# Nanobody variants against a phage-related protein

Target, a phage-related protein from Enterobacterales: MVIKDIDWRGSSLKDLRDFPTDARKRAGYELEQIQHGLPPTQWKSVSDWGAGVVEIKLDVFAGTFRVIYLAKFDEAIYILHCFAKKKQQTSPKDISIIKSRYAQIVRERHRRENEKGCY

Starting nanobody, numbered sequentially along the chain: EVQLVESGGGLVQPGRSLTLSCAASGFTIGNNLSTWYRQAPGKQRELVAFIEGGRINYADSVKGRFTISRDNAKNSIYLQMNSLRPEDTALYYCAAVGRVSPDSNEKRIYWGQGTQVTVSS

Co-folded model of the target and the binder:
């Protein structure tokens, strides 16, 4: 199988690097699984934030963390947002970031299709 | 309470057949991804087959000899192994995706303990 590259959106790579060590190591494991076409350990679809958007649940000793990704497109796994989850519901700020980055990807892909011309 | 249990392993002669079963309790397999892996002594675990909805795939080493199937009424995945060879000797594991609870859209991958298959004269 082809291993997909990761496309880090906005500050998502920096945000992941700022996770505590146990959360960062766990996130790395989960992303490697996804790159090989395998599901992460625990996840849910969050399509209200964008078609095909998925939330990875990372519960580690240091706390509860989330990695939001989009893998429905063939060219890459897009990492939309990485954050610590302090309440049961995802904050409006985090949702807004996810929706904004999703929309940017869709817009960029549409522009690439137009630049190719026909087909 | 949540379990994924393999069965059907054993000692068989080369050329014979076995059916492995993988039964889930505490969650529903449905159309989610289910996978058979195997691990021979001293070797890395390898993918044998997977099924997800209507999509099925096999490792090259077992194509034409092994068949994966799903029975949703029994919440189970099967691996029919025909024309067994000594090199098929391994501990066979199943893994299956299911919802964390009936009311959740959250999914988790569950692993079985494994069932031994030994192909020897």
């Amino acid at each position: 199988m082809v291993i997909k590259d990761i496309d880090w959106r906005g500050s998502s790579l920096k945000d992941l690097r700022d996770f505590p060590t146990d959360a960062r190591k766990r996130a790395g494991y989960e992303l490697e699984q996804i790159q090989h076409g395998l599901p992460p350990t625990q996840w849910k679809s969050v399509s209200d934030w964008g078609a095909g958007v998925v939330e990875i649940k990372l519960d580690v000793f240091a706390g509860t963390f989330r990695v939001i990704y989009l893998a429905k497109f063939d060219e890459a796994i897009y990492i939309l947002h990485c954050f610590a989850k302090k309440k049961q519901q995802t904050s409006p700020k985090d949702i807004s970031i996810i929706k904004s980055r999703y929309a940017q990807i869709v817009r960029e892909r549409h522009r690439r299709e137009n630049e190719k011309g026909c087909y | 309470e949540v379990q994924l249990v393999e069965s059907g392993g054993g000692l068989v002669q080369p050329g014979r057949s076995l059916t492995l079963s993988c039964a889930a309790s505490g969650f529903t397999i449905g159309n989610n991804l289910s996978t058979w892996y195997r691990q021979a002594p001293g070797k890395q675990r390898e993918l044998v087959a997977f099924i997800e909805g209507g999509r099925i795939n096999y490792a090259d080493s077992v194509k034409g000899r092994f068949t994966i199937s799903r029975d949703n009424a029994k919440n189970s995945i099967y691996l029919q192994m025909n024309s067994l060879r000594p090199e098929d000797t391994a501990l066979y594991y199943c893994a299956a995706v299911g919802r964390v609870s009936p009311d959740s859209n959250e999914k988790r991958i569950y692993w079985g303990q494994g069932t031994q298959v030994t192909v020897s004269s």

All structures and changes in binding are computed predictions, not measurements.

## CDR3 and the target strands

Round 1 makes V100->D + E106->K in the binder's CDR3. V100 rests against target Q42, while E106 hydrogen-bonds to Q42, touches target K44 and forms a salt bridge with target K57. The model suggests that the pair leaves affinity far lower than before, so the starting design remains the current lead. No reliable pose emerges. Charge reversal beside two lysines may contribute, but the mutations are not separated here.

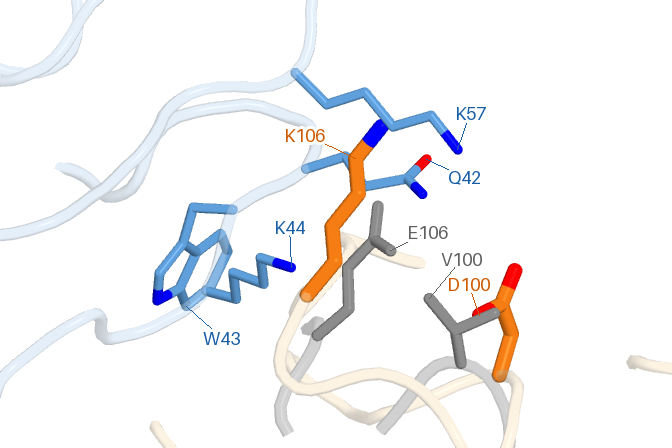
V100->D + E106->K overlaid on the earlier pose, with old side chains gray, new ones orange, and target Q42, W43, K44 and K57 blue. The close-ups each come from a single predicted structure, whose polar contacts are dashed; the text goes by what most predictions agree on, which may be fewer bonds.

Round 2 tests V100->Q, changing only the valine that lies against target Q42. The predicted outcome is a much looser binder than the current lead. The model cannot place the variant with confidence, perhaps because a longer, polar side chain fits poorly where compact valine sits.

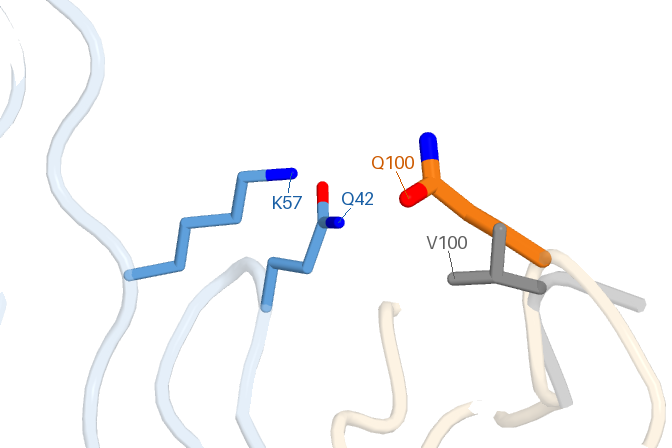
V100->Q overlaid on the earlier pose, with target Q42 and K57.

Round 3, E106->Q, neutralizes the binder residue that meets target Q42, K44 and K57. It seems from the prediction that this variant binds far less strongly than the current lead. Its placement is uncertain. Since glutamine keeps glutamate's size and can still hydrogen-bond, the negative charge probably matters.

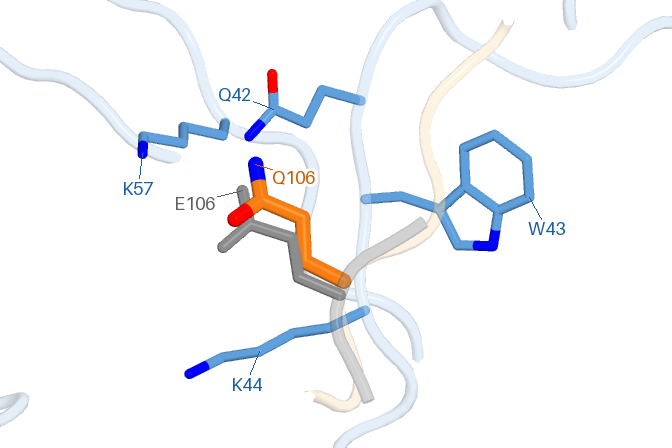
E106->Q overlaid on the earlier pose, with target Q42, W43, K44 and K57.

Round 4 introduces K107->Y in CDR3, where the lysine lies against target W43 and pairs with it through a backbone hydrogen bond. For this binder, the mutation is predicted to hinder binding severely. With no dependable pose, the contacts offer no explanation.

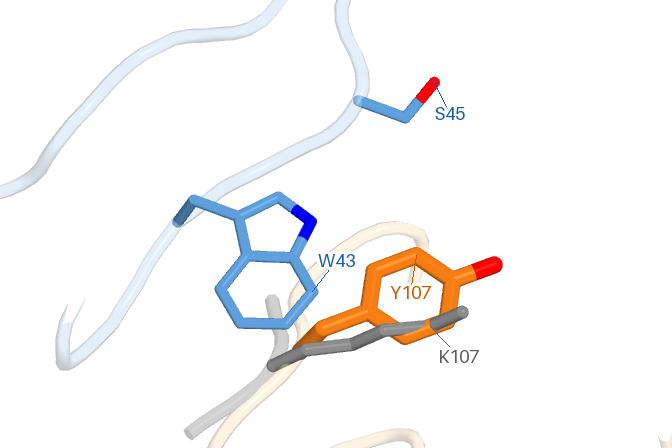
K107->Y with target W43 and S45.

Round 5, E106->D, shortens the binder's acidic side chain facing target Q42, K44 and K57. All told, the variant is expected to bind much more weakly, and no clear binding mode appears. Charge alone seems insufficient, as reaching both Q42 and K57 may require glutamate's extra methylene.

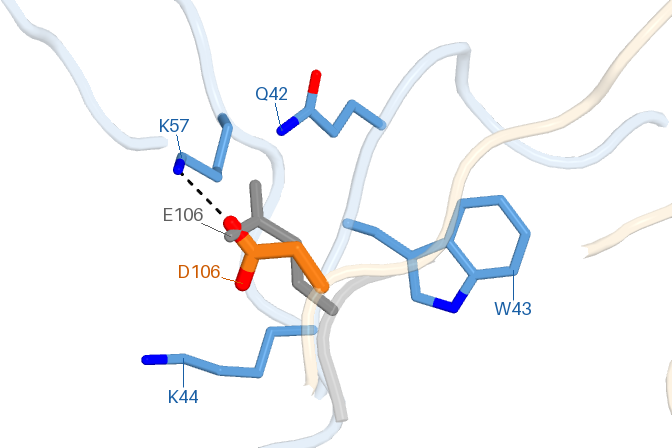
E106->D with target Q42, W43, K44 and K57.

Round 6 applies R108->E to a CDR3 arginine that hydrogen-bonds to target Q42. Modelled engagement of the target wanes sharply. The complex is poorly defined, possibly because glutamate cannot replace arginine as a hydrogen-bond donor.

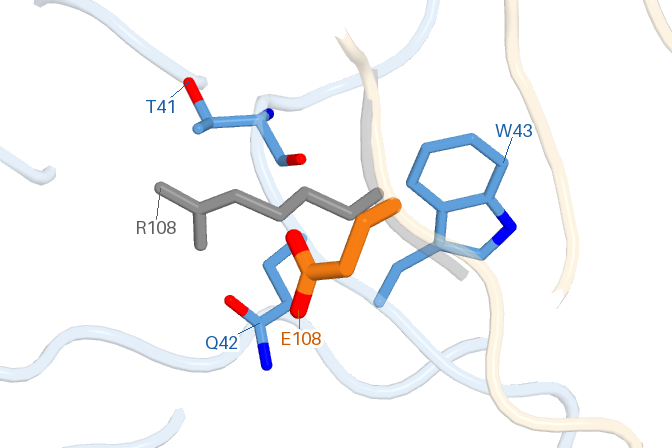
R108->E overlaid on the earlier pose, with target T41, Q42 and W43.

## CDR1 and CDR3 along the target loop and adjoining strand

Round 7 makes T35->L in CDR1, where the threonine has no consistent target contact. The model suggests that this leaves affinity higher than before, and the variant becomes the current lead. L35 just grazes target L38, so the gain may come from a more hydrophobic surface beside this nonpolar stretch of loop.

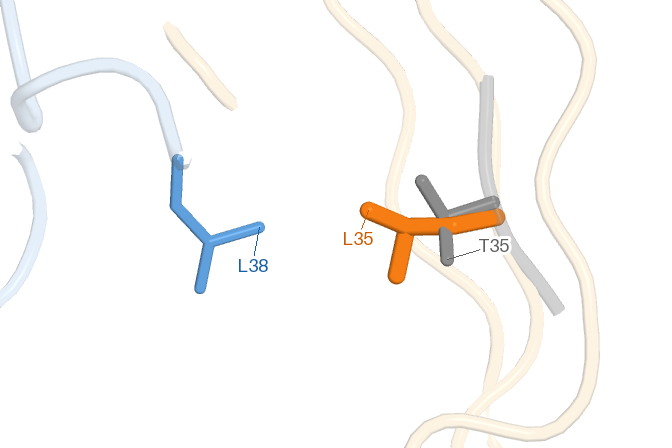
T35->L with target L38.

Round 8 combines D103->G + I109->L in CDR3. D103 has no lasting target contact, whereas I109 sits against target T41 and shares a backbone hydrogen bond with it. The computed outcome is a binder likely looser than the current lead. G103 also lacks a steady partner, and L109 keeps the backbone bond while shifting its packing to target P39. These contacts do not explain the loss.

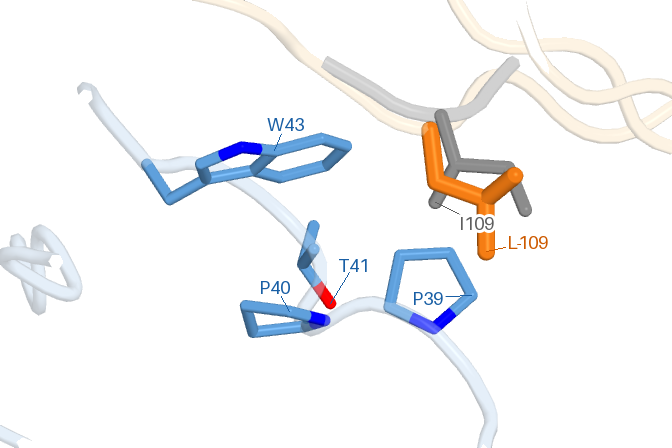
I109->L with target P39, P40, T41 and W43.

Round 9 isolates I109->L, at the binder position paired with target T41. The variant seems, in the model, to bind far less strongly than the current lead. L109 again holds the backbone bond and trades packing against T41 for P39, which may be a poor exchange. By comparison, D103->G appears to soften the loss in round 8.

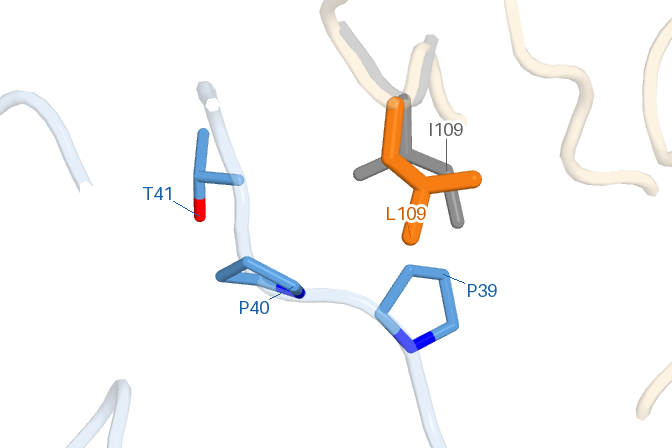
I109->L with target P39, P40 and T41.

Round 10 joins K107->Y + I109->L, at the binder residues paired with target W43 and T41. For this binder, the combination is predicted to hinder binding greatly. No trustworthy pose is found, so neither mutation's share can be judged.

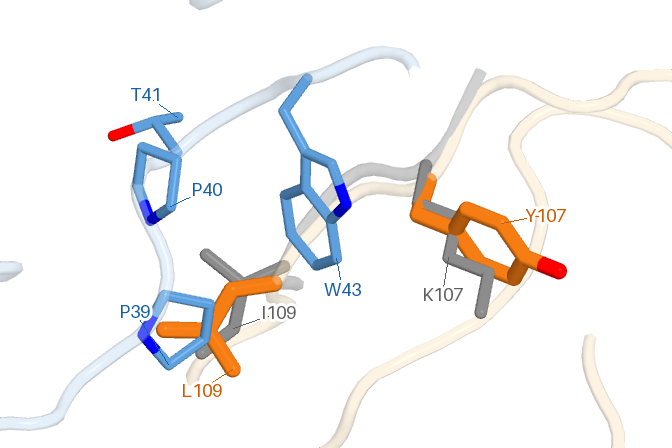
K107->Y + I109->L with target P39, P40, T41 and W43.

Round 11 joins L33->F + K107->Y. In CDR1, L33 touches target P39, while K107 in CDR3 lies along target W43. All told, the variant is predicted to bind more strongly, and both mutations enter the current lead.

F33 spreads over target G37, L38 and P39, and Y107 retains the packing and backbone bond with W43. Binder F50 now meets target L38, binder V97 reaches target P39, and binder N105 gains a backbone hydrogen bond with target S45, although binder R108 loses its hydrogen bond to Q42. Broader coverage of the loop may let the binder accommodate a tyrosine disfavored in earlier rounds, but L33->F is not tested alone.

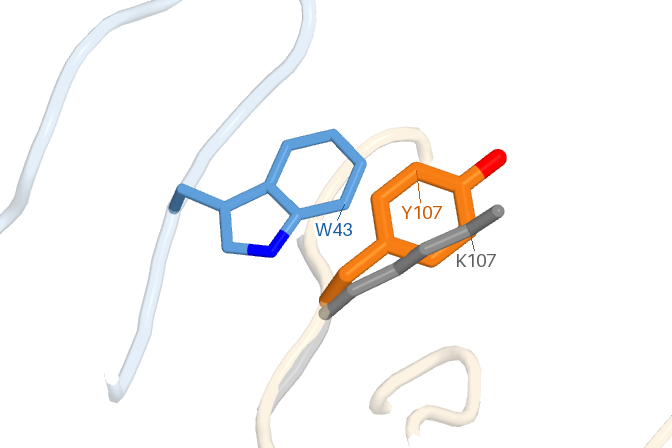
K107->Y with target W43.

## The three CDRs around target G37 to W43

Round 12 makes R55->T in CDR2, where the arginine only brushes target G37. Modelled engagement persists essentially unchanged, and the mutation is not carried forward. T55 makes no steady contact, suggesting that the original one contributes little.

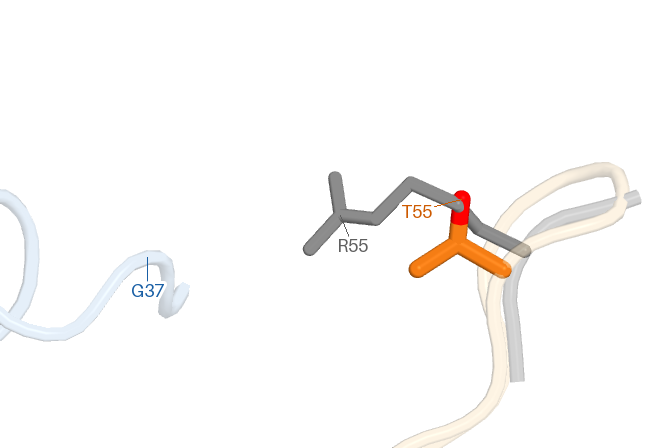
R55->T with target G37.

Round 13 tests L35->N + R108->T. In the current lead, L35 rests on target P39 and R108 on target Q42. The model suggests that the pair leaves affinity much lower than before, with no well-defined pose. A polar amide beside proline, a shorter side chain facing Q42, or both could be responsible.

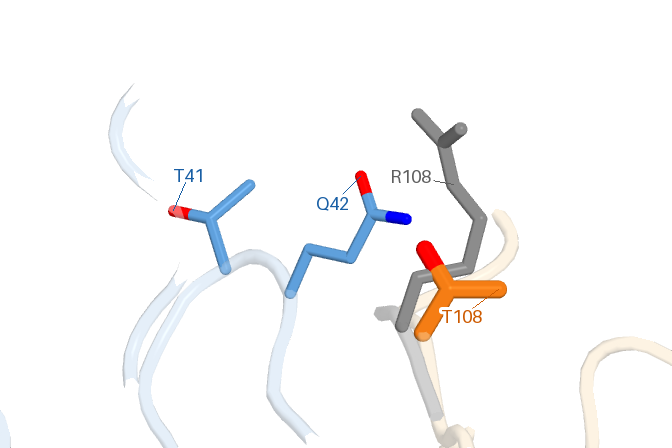
R108->T with target T41 and Q42.

Round 14 makes R108->T + I109->R, replacing binder residues that lie against target Q42 and T41, respectively. The predicted outcome is a far looser binder than the current lead. T108 hydrogen-bonds to the backbone of T41, and R109 bonds to the backbone of target P39 while staying paired with T41. These new polar contacts apparently do not make up for the lost packing.

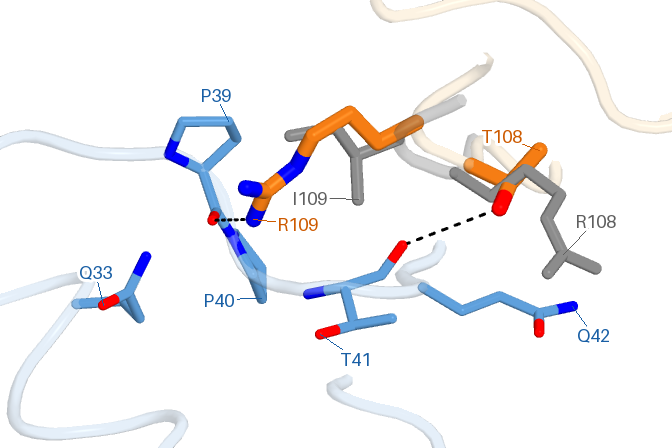
R108->T + I109->R with target Q33, P39, P40, T41 and Q42.

Round 15 applies I109->L to the current lead, whose isoleucine still touches target T41 and bonds to its backbone. It seems from the prediction that this variant binds more strongly, and it becomes the current lead. L109 keeps the backbone bond and now contacts both target P39 and T41, while binder R108 exchanges packing against target Q42 for a hydrogen bond. The contrast with round 9 suggests that F33 and Y107 seat the binder so that leucine can reach P39 without leaving T41.

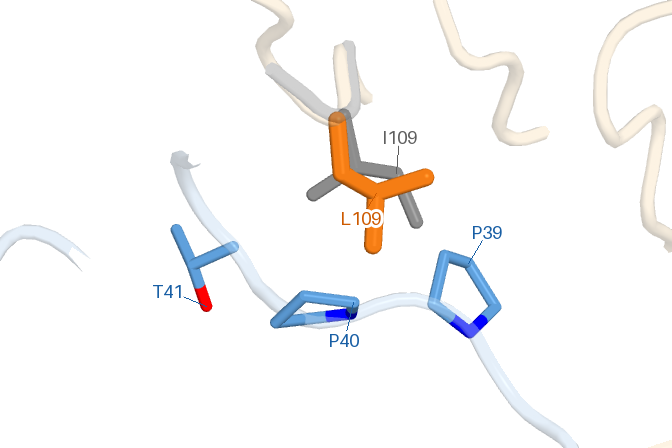
I109->L with target P39, P40 and T41.

Round 16 combines F33->W + V97->L. F33 covers target L38 and P39, and V97 in CDR3 also touches P39. For this binder, the pair is expected to hinder binding severely. W33 retains only P39, L97 meets target W43 instead of P39, and binder L109 loses P39 as well. The added bulk may disturb the close fit around the proline.

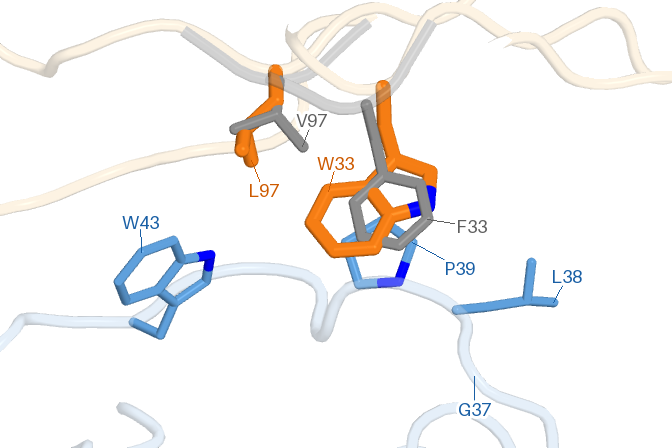
F33->W + V97->L with target G37, L38, P39 and W43.

## The whole interface

The best design is that of round 15, carrying L33->F + T35->L + K107->Y + I109->L. It is predicted to bind far more strongly than the start, with a confidently modelled interface.

Final sequence: EVQLVESGGGLVQPGRSLTLSCAASGFTIGNNFSLWYRQAPGKQRELVAFIEGGRINYADSVKGRFTISRDNAKNSIYLQMNSLRPEDTALYYCAAVGRVSPDSNEYRLYWGQGTQVTVSS

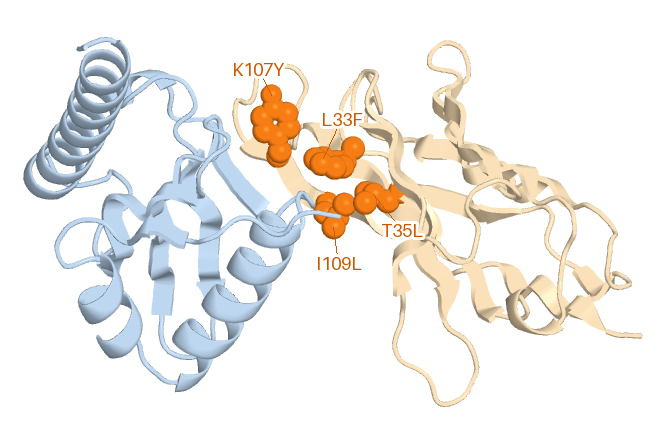
The final complex, with the target pale blue, the binder pale orange, and side chains that differ from the start as orange spheres.

The predictions favor a fitted hydrophobic surface over target L38 and P39, formed by binder F33, L35, F50, V97, L109 and framework L47. They also favor a CDR3 that pairs backbone to backbone with target T41, W43 and S45 through binder positions 109, 107 and 105. Along that segment, the preferred side chains are glutamate at 106, with the charge and length to engage target K57 and Q42, and arginine at 108 for Q42. Valine is preferred at binder position 100, while position 55 tolerates threonine.

The predictions argue against neutralizing or shortening binder E106, making position 108 acidic, or placing polar residues at 100. Polar residues at 35 or 109 and extra bulk beyond F33 and V97 also fare poorly, though each is tested only in a double mutation. Finally, binder Y107 and L109 appear in improved designs only alongside F33, so these positions are best chosen together.